# Editing a minibinder against the bleomycin resistance protein

Our starting design was a 93-residue minibinder that sat along an exposed strand of its target, the bacterial bleomycin resistance protein.

Target: MPLSEQRVIPALRITDYERSKAYYLDTLGFAVAWEHQFEANFPVFMSVVREGMQIYLTQHSGDCQAGSLVHFVIHDVDAWHKEFRDRGAKVTEAPNDDLGFRNMTITDPDGNQLRLMEPSSKED

Starting binder: NFDSARNPGLIPLKVELEVRSAKGKWTMTGESQVPGMDNIEEMVRIVIRIFAKENAEEIEKGPIDILVKVYRGDEVVYEVPARLLSAKQRAAQ

The two are predicted to dock like this:
């Protein structure tokens, strides 16, 4: 099968490694795909993955700025919402229907936004 | 420094960069964790880019050759050479 779609791995700025790792892993259910640090006081760079979503989380100030927005197209936004609420995620926009999608928005400790969107089946 | 007790499913790795640059030979090391060996190549590509960004001024003085070695304990489990060039040096071939 050809790579029929672009592969994009968003990088999000984080400022506190332990806080962000706990949030993405324990609250959002991601797993570590790898992480790296040169010296104990140096910035951490990590990759986290969940169900085909991959995100780079970087403490390197030159990589990107906090407060970015990324979109993921997923299946069953309402099920994800329930899981995230039960785990204490900061749901800044609860699931709602807009322009042919059912959407929700999660915000991380550094103000990065994850917008999860599902195509509405009623728009067929 | 990663705490292995907090991450029991992750394999600790040492990443070593043996560097040859205009200022001579030196070594840079780092710590990494992976859930398995499949992700080491991607990690190393990013580590090389981090190194290149942090050493951009030294690259301007001349090409940097590095040998990246990834250790699991005392065993080398991944090894790759890289040559880092500035845009000016790449244009000159």
């Amino acid at each position: 099968m050809p790579l029929s779609e672009q592969r994009v791995i968003p990088a999000l700025r984080i400022t506190d490694y332990e806080r962000s790792k706990a949030y993405y892993l324990d609250t959002l259910g991601f797993a570590v795909a790898w992480e790296h640090q040169f010296e104990a006081n140096f910035p951490v760079f990590m990759s986290v993955v969940r169900e085909g979503m991959q995100i780079y989380l970087t403490q390197h100030s030159g990589d990107c700025q906090a407060g970015s927005l990324v979109h993921f197209v997923i299946h069953d936004v309402d099920a994800w919402h329930k899981e995230f609420r039960d785990r204490g995620a900061k749901v800044t926009e609860a699931p709602n229907d807009d322009l042919g999608f059912r959407n929700m928005t999660i915000t991380d400790p550094d103000g990065n936004q994850l917008r999860l969107m599902e195509p509405s089946s009623k728009e067929d | 420094n990663f705490d292995s007790a907090r991450n029991p499913g992750l394999i600790p790795l040492k990443v070593e960069l043996e560097v040859r640059s205009a200022k001579g030979k030196w070594t840079m090391t780092g710590e990494s964790q992976v859930p398995g060996m499949d992700n080491i190549e991607e990690m190393v590509r990013i580590v090389i880019r981090i190194f290149a960004k942090e050493n951009a001024e030294e690259i301007e003085k001349g090409p940097i050759d590095i040998l990246v070695k990834v250790y699991r304990g005392d065993e080398v489990v991944y090894e790759v050479p890289a040559r880092l060039l500035s845009a000016k040096q790449r244009a000159a071939q």

The binder's second strand paired with the target backbone at Glu35 and Gln37. Its first helix lay across the target's aromatic Trp34, Phe38, Phe45 and Tyr56, while its N-terminal loop supplied Phe2 and Leu10.

The structures and binding changes all came from a computer model's assessment of each variant, and nothing was measured. Each mutant was compared with the baseline, the best design up to that point. Edited positions always belong to the binder.

## 1. Glu31→Lys

The predicted consequence of Glu31→Lys was stronger binding. This second-strand residue made the same backbone hydrogen bonds to the target's His36 and Gln37 before and after. Elsewhere, binder Leu17 gained the target's Phe38, and binder Ile50 lost its His60. Removing a negative charge near an acidic target may have helped, though no new salt bridge appeared. Lys31 entered the baseline.

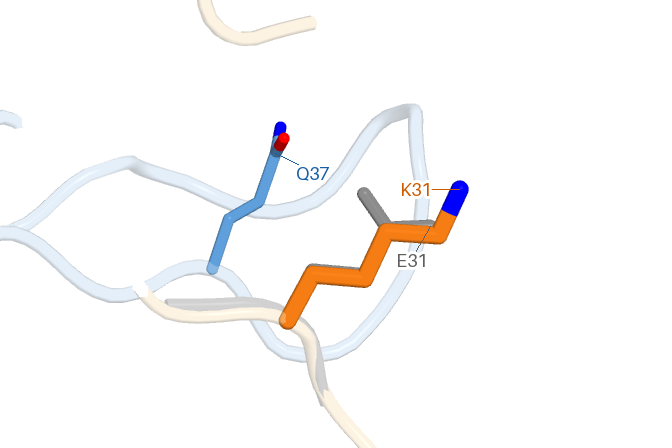
Glu31→Lys beside target Gln37, with the old side chain gray, the new one orange and target residues blue. Only one of the repeated predictions is pictured each time, with dashes for its possible hydrogen bonds; only those that persist from model to model count as bonds in the text.

## 2. Phe2→Leu

With Phe2→Leu, the binder was modelled as holding the target just as firmly. Leucine kept the target's Glu35 and Gln37, gave up Tyr17 and His36, and picked up Val44. Apparently a smaller hydrophobic group could serve this loop position. The baseline kept phenylalanine.

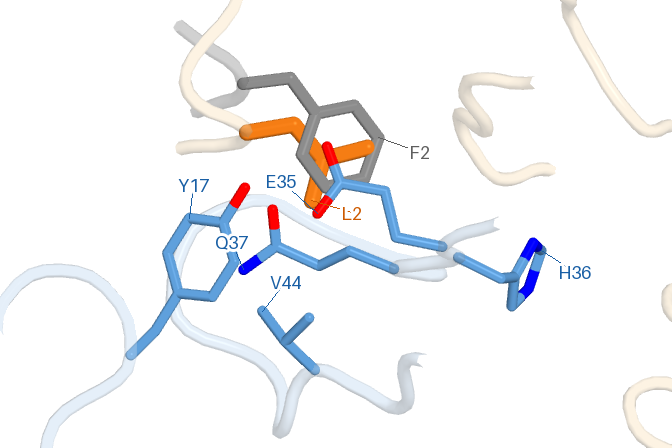
Phe2→Leu among target Tyr17, Glu35, His36, Gln37 and Val44.

## 3. Leu10→Ile

When introduced into this binder, Leu10→Ile severely impaired predicted binding. Leucine had rested against the target's Val32, which isoleucine hardly reached, and binder Phe2 lost three of its partners. These side chains differ only in where they branch, so I suspect a poorer fit unsettled the whole loop. Leucine stayed.

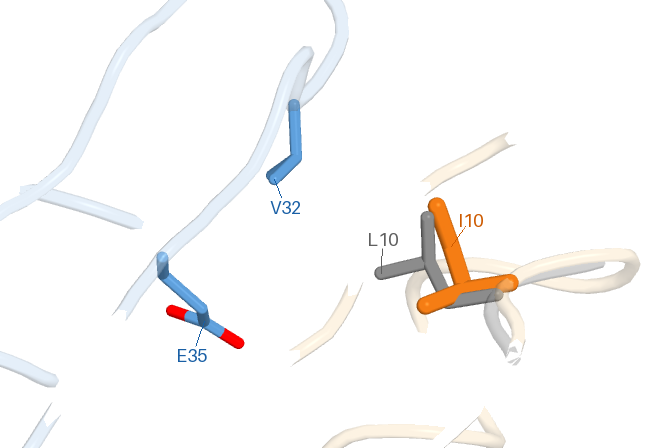
Leu10→Ile near target Val32 and Glu35.

## 4. Arg6→Ser and Glu54→Met

The computed consequence of Arg6→Ser with Glu54→Met was essentially unchanged binding. In the loop, serine gave up arginine's salt bridge to the target's Asp26 and its packing on Lys21 and Ala22. On the helix, glutamate had only grazed the target's His60, whereas methionine lay against Phe38 and Phe42. Loss and gain may have cancelled, and neither edit was kept.

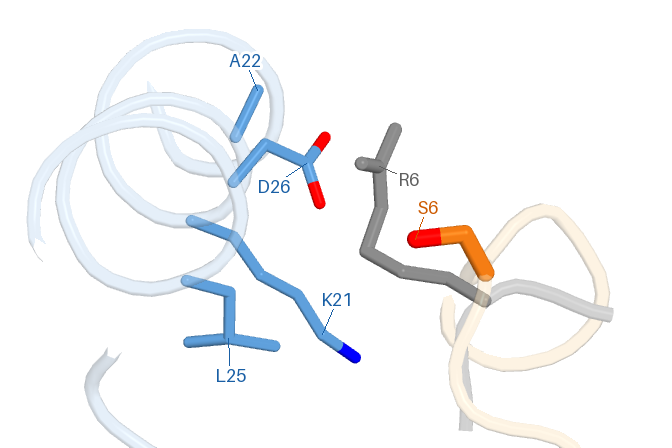
Arg6→Ser near target Lys21, Ala22, Leu25 and Asp26.

## 5. Ile50→Val

With Ile50→Val, the predicted hold on the target was about as firm as before. The shorter helix residue kept the target's Phe38 and exchanged Phe45 for His60. Binder Phe51 also reached Phe38, perhaps making up for the missing carbon. The baseline stood.

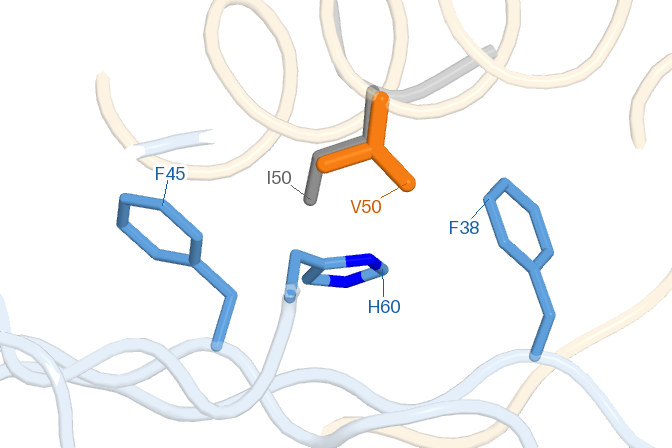
Ile50→Val against target Phe38, Phe45 and His60.

## 6. Pro35→Ala, Asn39→Phe and Ile50→Leu

Introduced together, Pro35→Ala, Asn39→Phe and Ile50→Leu improved modelled binding. Proline has no backbone NH to donate. Alanine does, and just past the second strand it added a backbone hydrogen bond to the target's Ala33. On the helix, Phe39 replaced asparagine's hydrogen bond to Ala33 with packing on Ala33 and Trp34, while Leu50 kept Phe45 and traded Phe38 for His60.

Longer strand pairing and better cover for the tryptophan are both plausible reasons, but we cannot divide the credit. All three edits went forward.

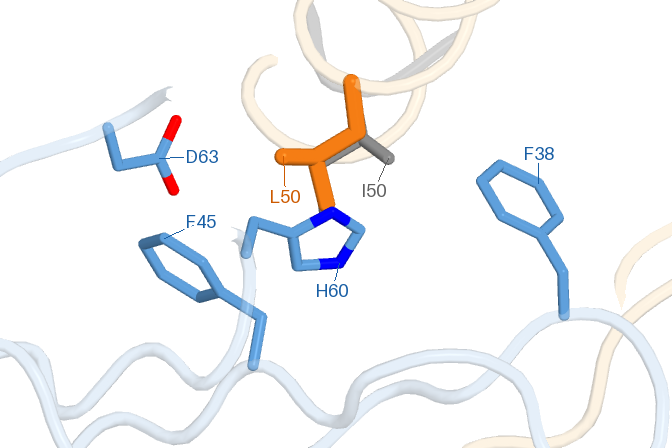
Ile50→Leu near target Phe38, Phe45, His60 and Asp63.

## 7. Pro12→Arg

The expected consequence of Pro12→Arg was that binding would be preserved. Neither residue made lasting contact with the target from this first-strand position, which probably explains why so different a side chain mattered so little. Proline remained.

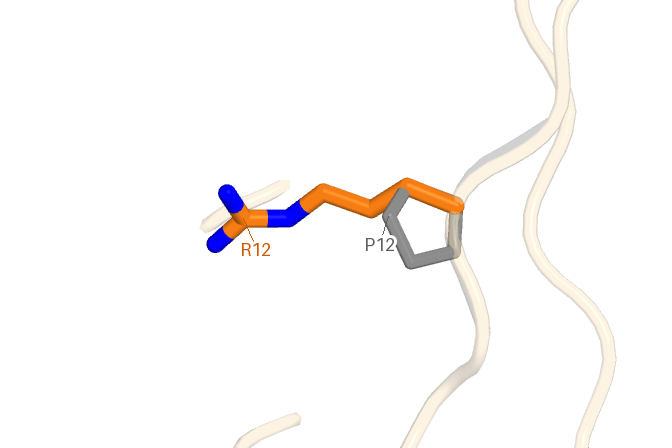
Pro12→Arg, with no target residue near enough to draw.

## 8. Leu10→Thr, Ser32→Tyr and Ala35→Leu

With Leu10→Thr, Ser32→Tyr and Ala35→Leu, the binder was predicted to hold the target far less firmly. The original residues had engaged the target's Val32, His36 and Ala33, respectively. The mutant could not be placed reliably, so its contacts are unknown. Threonine branches early, like the isoleucine we saw at position 10, but the two bulkier residues could also have crowded the strand pairing. All were discarded.

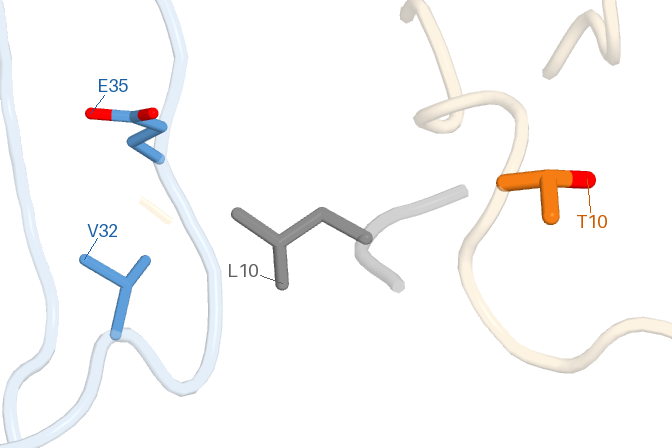
Leu10→Thr near target Val32 and Glu35, with the mutant laid onto the earlier design's pose.

## 9. Phe2→Leu and Leu50→Ile

Introducing Phe2→Leu and Leu50→Ile had no appreciable effect on computed binding. Leu2 exchanged the target's His36 for Val44, and Ile50 added Phe38 to its Phe45 and His60 contacts. Both sites stayed hydrophobic, which seemed sufficient. We kept the baseline.

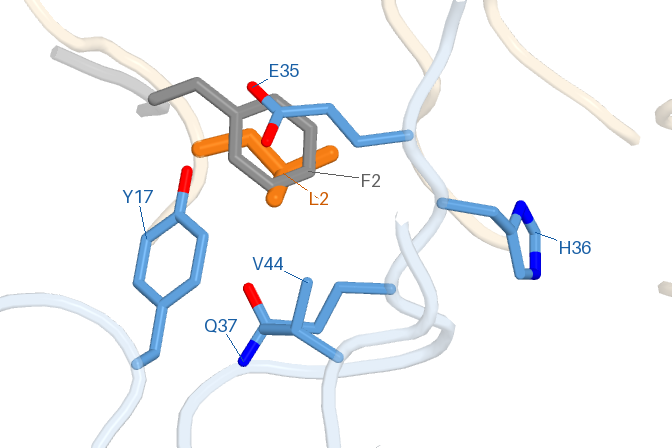
Phe2→Leu beside target Tyr17, Glu35, His36, Gln37 and Val44.

## 10. Asn7→His, Val15→Arg and Gln33→Ser

The predicted consequence of Asn7→His, Val15→Arg and Gln33→Ser was much weaker binding. Loop residue 7 shifted from the target's Val32 to Leu25, and binder Arg6 lost Lys21 and Ala22. On the first strand, Arg15 kept the target's His36 and added packing and a hydrogen bond at Phe38. Ser33 preserved the strand pairing but lost the side-chain hydrogen bond to Glu35, perhaps being too short. No single edit can be blamed, and none survived.

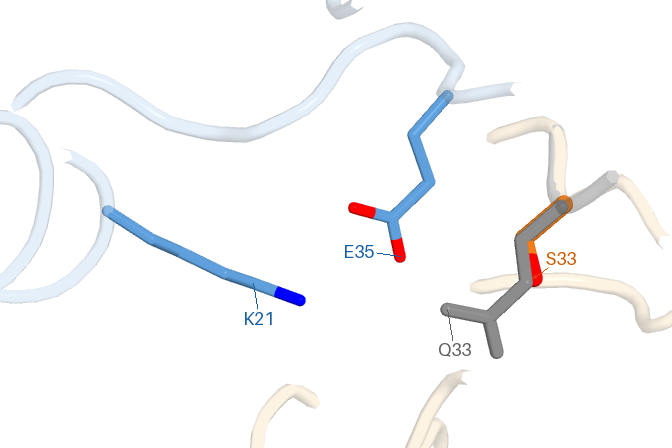
Gln33→Ser near target Lys21 and Glu35.

## 11. Phe2→Trp and Gly30→Pro

With Phe2→Trp and Gly30→Pro, the modelled grip on the target loosened. Tryptophan kept the target's Glu35 and His36 but lost Gln37. Proline pressed on His36 and Phe38, which glycine had only brushed. The larger ring may have fitted poorly, or proline may have strained the second strand. Both edits were dropped.

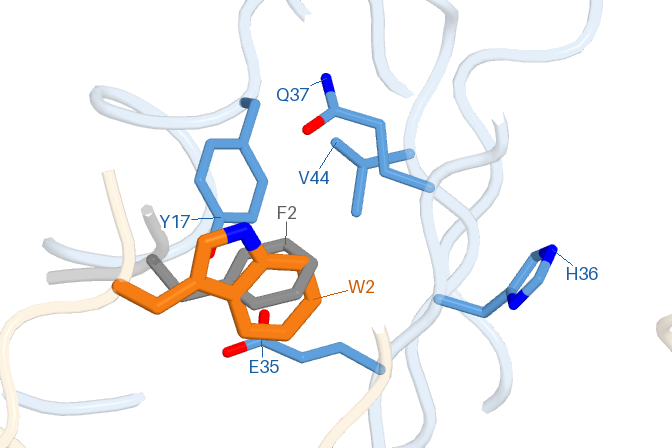
Phe2→Trp among target Tyr17, Glu35, His36, Gln37 and Val44.

## 12. Leu10→His

When introduced alone, Leu10→His impaired predicted binding. Histidine still touched the target's Val32 and even hydrogen-bonded to its backbone, but binder Gln33 lost its side-chain bond to Glu35. A polar ring was presumably a poorer match for valine than leucine had been, so leucine stayed.

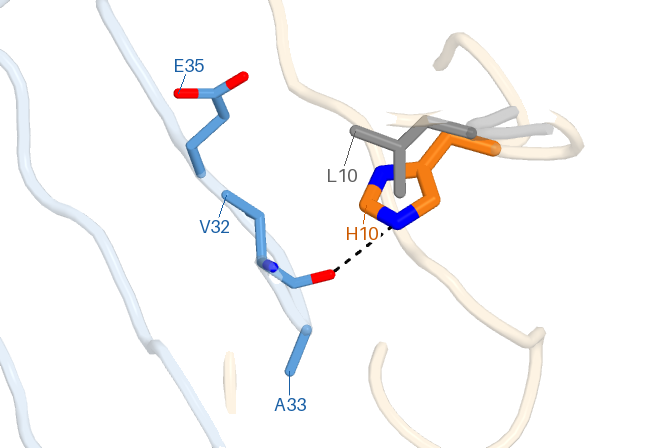
Leu10→His near target Val32, Ala33 and Glu35.

## 13. Phe2→Leu

The computed consequence of Phe2→Leu on this baseline was preserved binding. Leucine again traded the target's His36 for Val44, now with a backbone hydrogen bond to Gln37, and binder Asp3 reached Tyr17 and Lys21. These additions brought no clear benefit, and phenylalanine remained.

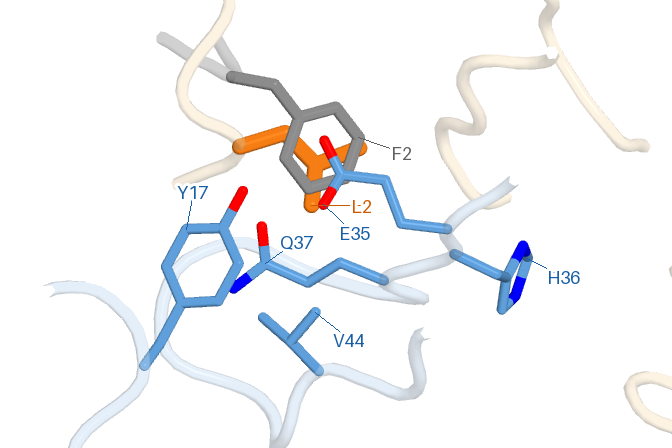
Phe2→Leu with target Tyr17, Glu35, His36, Gln37 and Val44.

## 14. Met28→Gln and Gln33→Asn

With Met28→Gln and Gln33→Asn, both on the second strand, the binder was expected to hold the target more firmly. Gln28 lay against the target's Phe38, as methionine had. Asn33 kept both hydrogen bonds to Glu35 and added packing, suggesting a snugger fit for the shorter amide.

Meanwhile, binder Asp3 no longer sat near the like-charged target Glu18, which now hydrogen-bonded to the backbone of binder Asn1. The edits were not separated, and both joined the baseline.

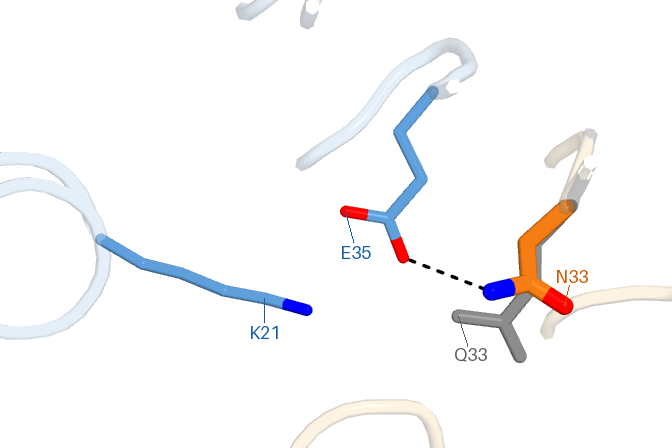
Gln33→Asn near target Lys21 and Glu35.

## 15. Asn1→Gly

Introducing Asn1→Gly left modelled binding about where it was. The terminal residue had reached the target's Glu18 through its backbone, and glycine kept that hydrogen bond while adding one to Lys21. The side chain seemed dispensable, but the baseline stood.

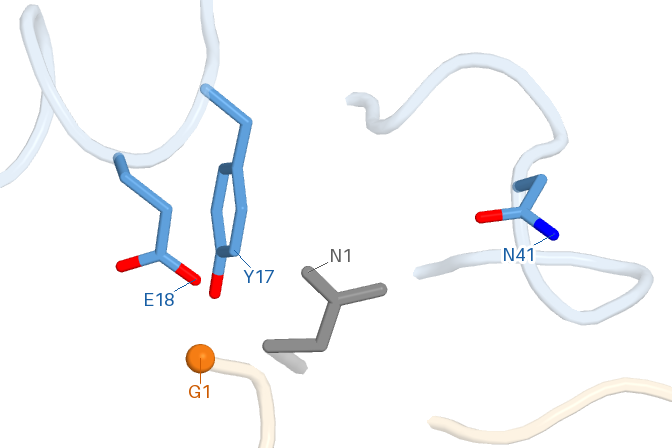
Asn1→Gly near target Tyr17, Glu18 and Asn41.

## 16. Phe2→Leu, Lys31→Arg and Arg45→Glu

The predicted consequence of Phe2→Leu, Lys31→Arg and Arg45→Glu was little change in binding. Leu2 kept all of phenylalanine's partners, and Arg31 retained the positive charge and the backbone bonds to the target's His36 and Gln37. Helix position 45 had no persistent target contact with either charge. These edits were not adopted.

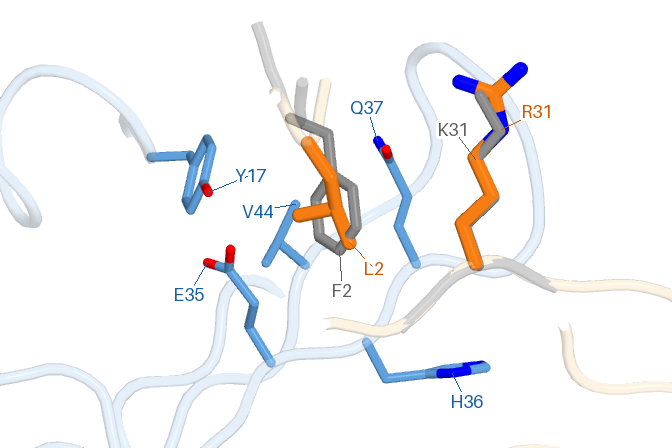
Phe2→Leu and Lys31→Arg, with target Tyr17, Glu35, His36, Gln37 and Val44.

## What this target wants

The best design was mutant 14, carrying Gln28, Lys31, Asn33, Ala35, Phe39 and Leu50. Its predicted binding was far better than the start's, with a confidently modelled interface.

Final binder: NFDSARNPGLIPLKVELEVRSAKGKWTQTGKSNVAGMDFIEEMVRIVIRLFAKENAEEIEKGPIDILVKVYRGDEVVYEVPARLLSAKQRAAQ

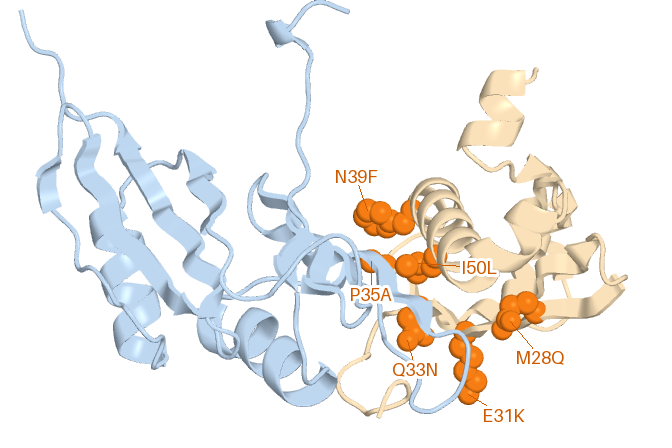
The final complex, with the target pale blue, the binder pale orange and the changed side chains as orange spheres.

The predictions favored backbone pairing from binder positions 31, 33 and 35 to the target's Gln37, Glu35 and Ala33. They preferred lysine to glutamate at 31, and the best design had an amide at 33 and a small residue with a free NH at 35.

They also favored a largely hydrophobic helix face over the target's aromatics, built from binder Phe39, Met43, Ile46, Val47 and Leu50, with Glu42 hydrogen-bonding to the target's Trp34, Gln54 and Tyr56. Position 50 tolerated several aliphatic residues, and position 2 took phenylalanine or leucine.

The clearest thing to avoid was replacing Leu10 against the target's Val32, since every mutant that did so fared worse. Tryptophan at 2, proline at 30, bulk at 32 or 35, and His7, Arg15 and Ser33 were suspect only as parts of combinations. Throughout, an extra contact did not guarantee better predicted binding.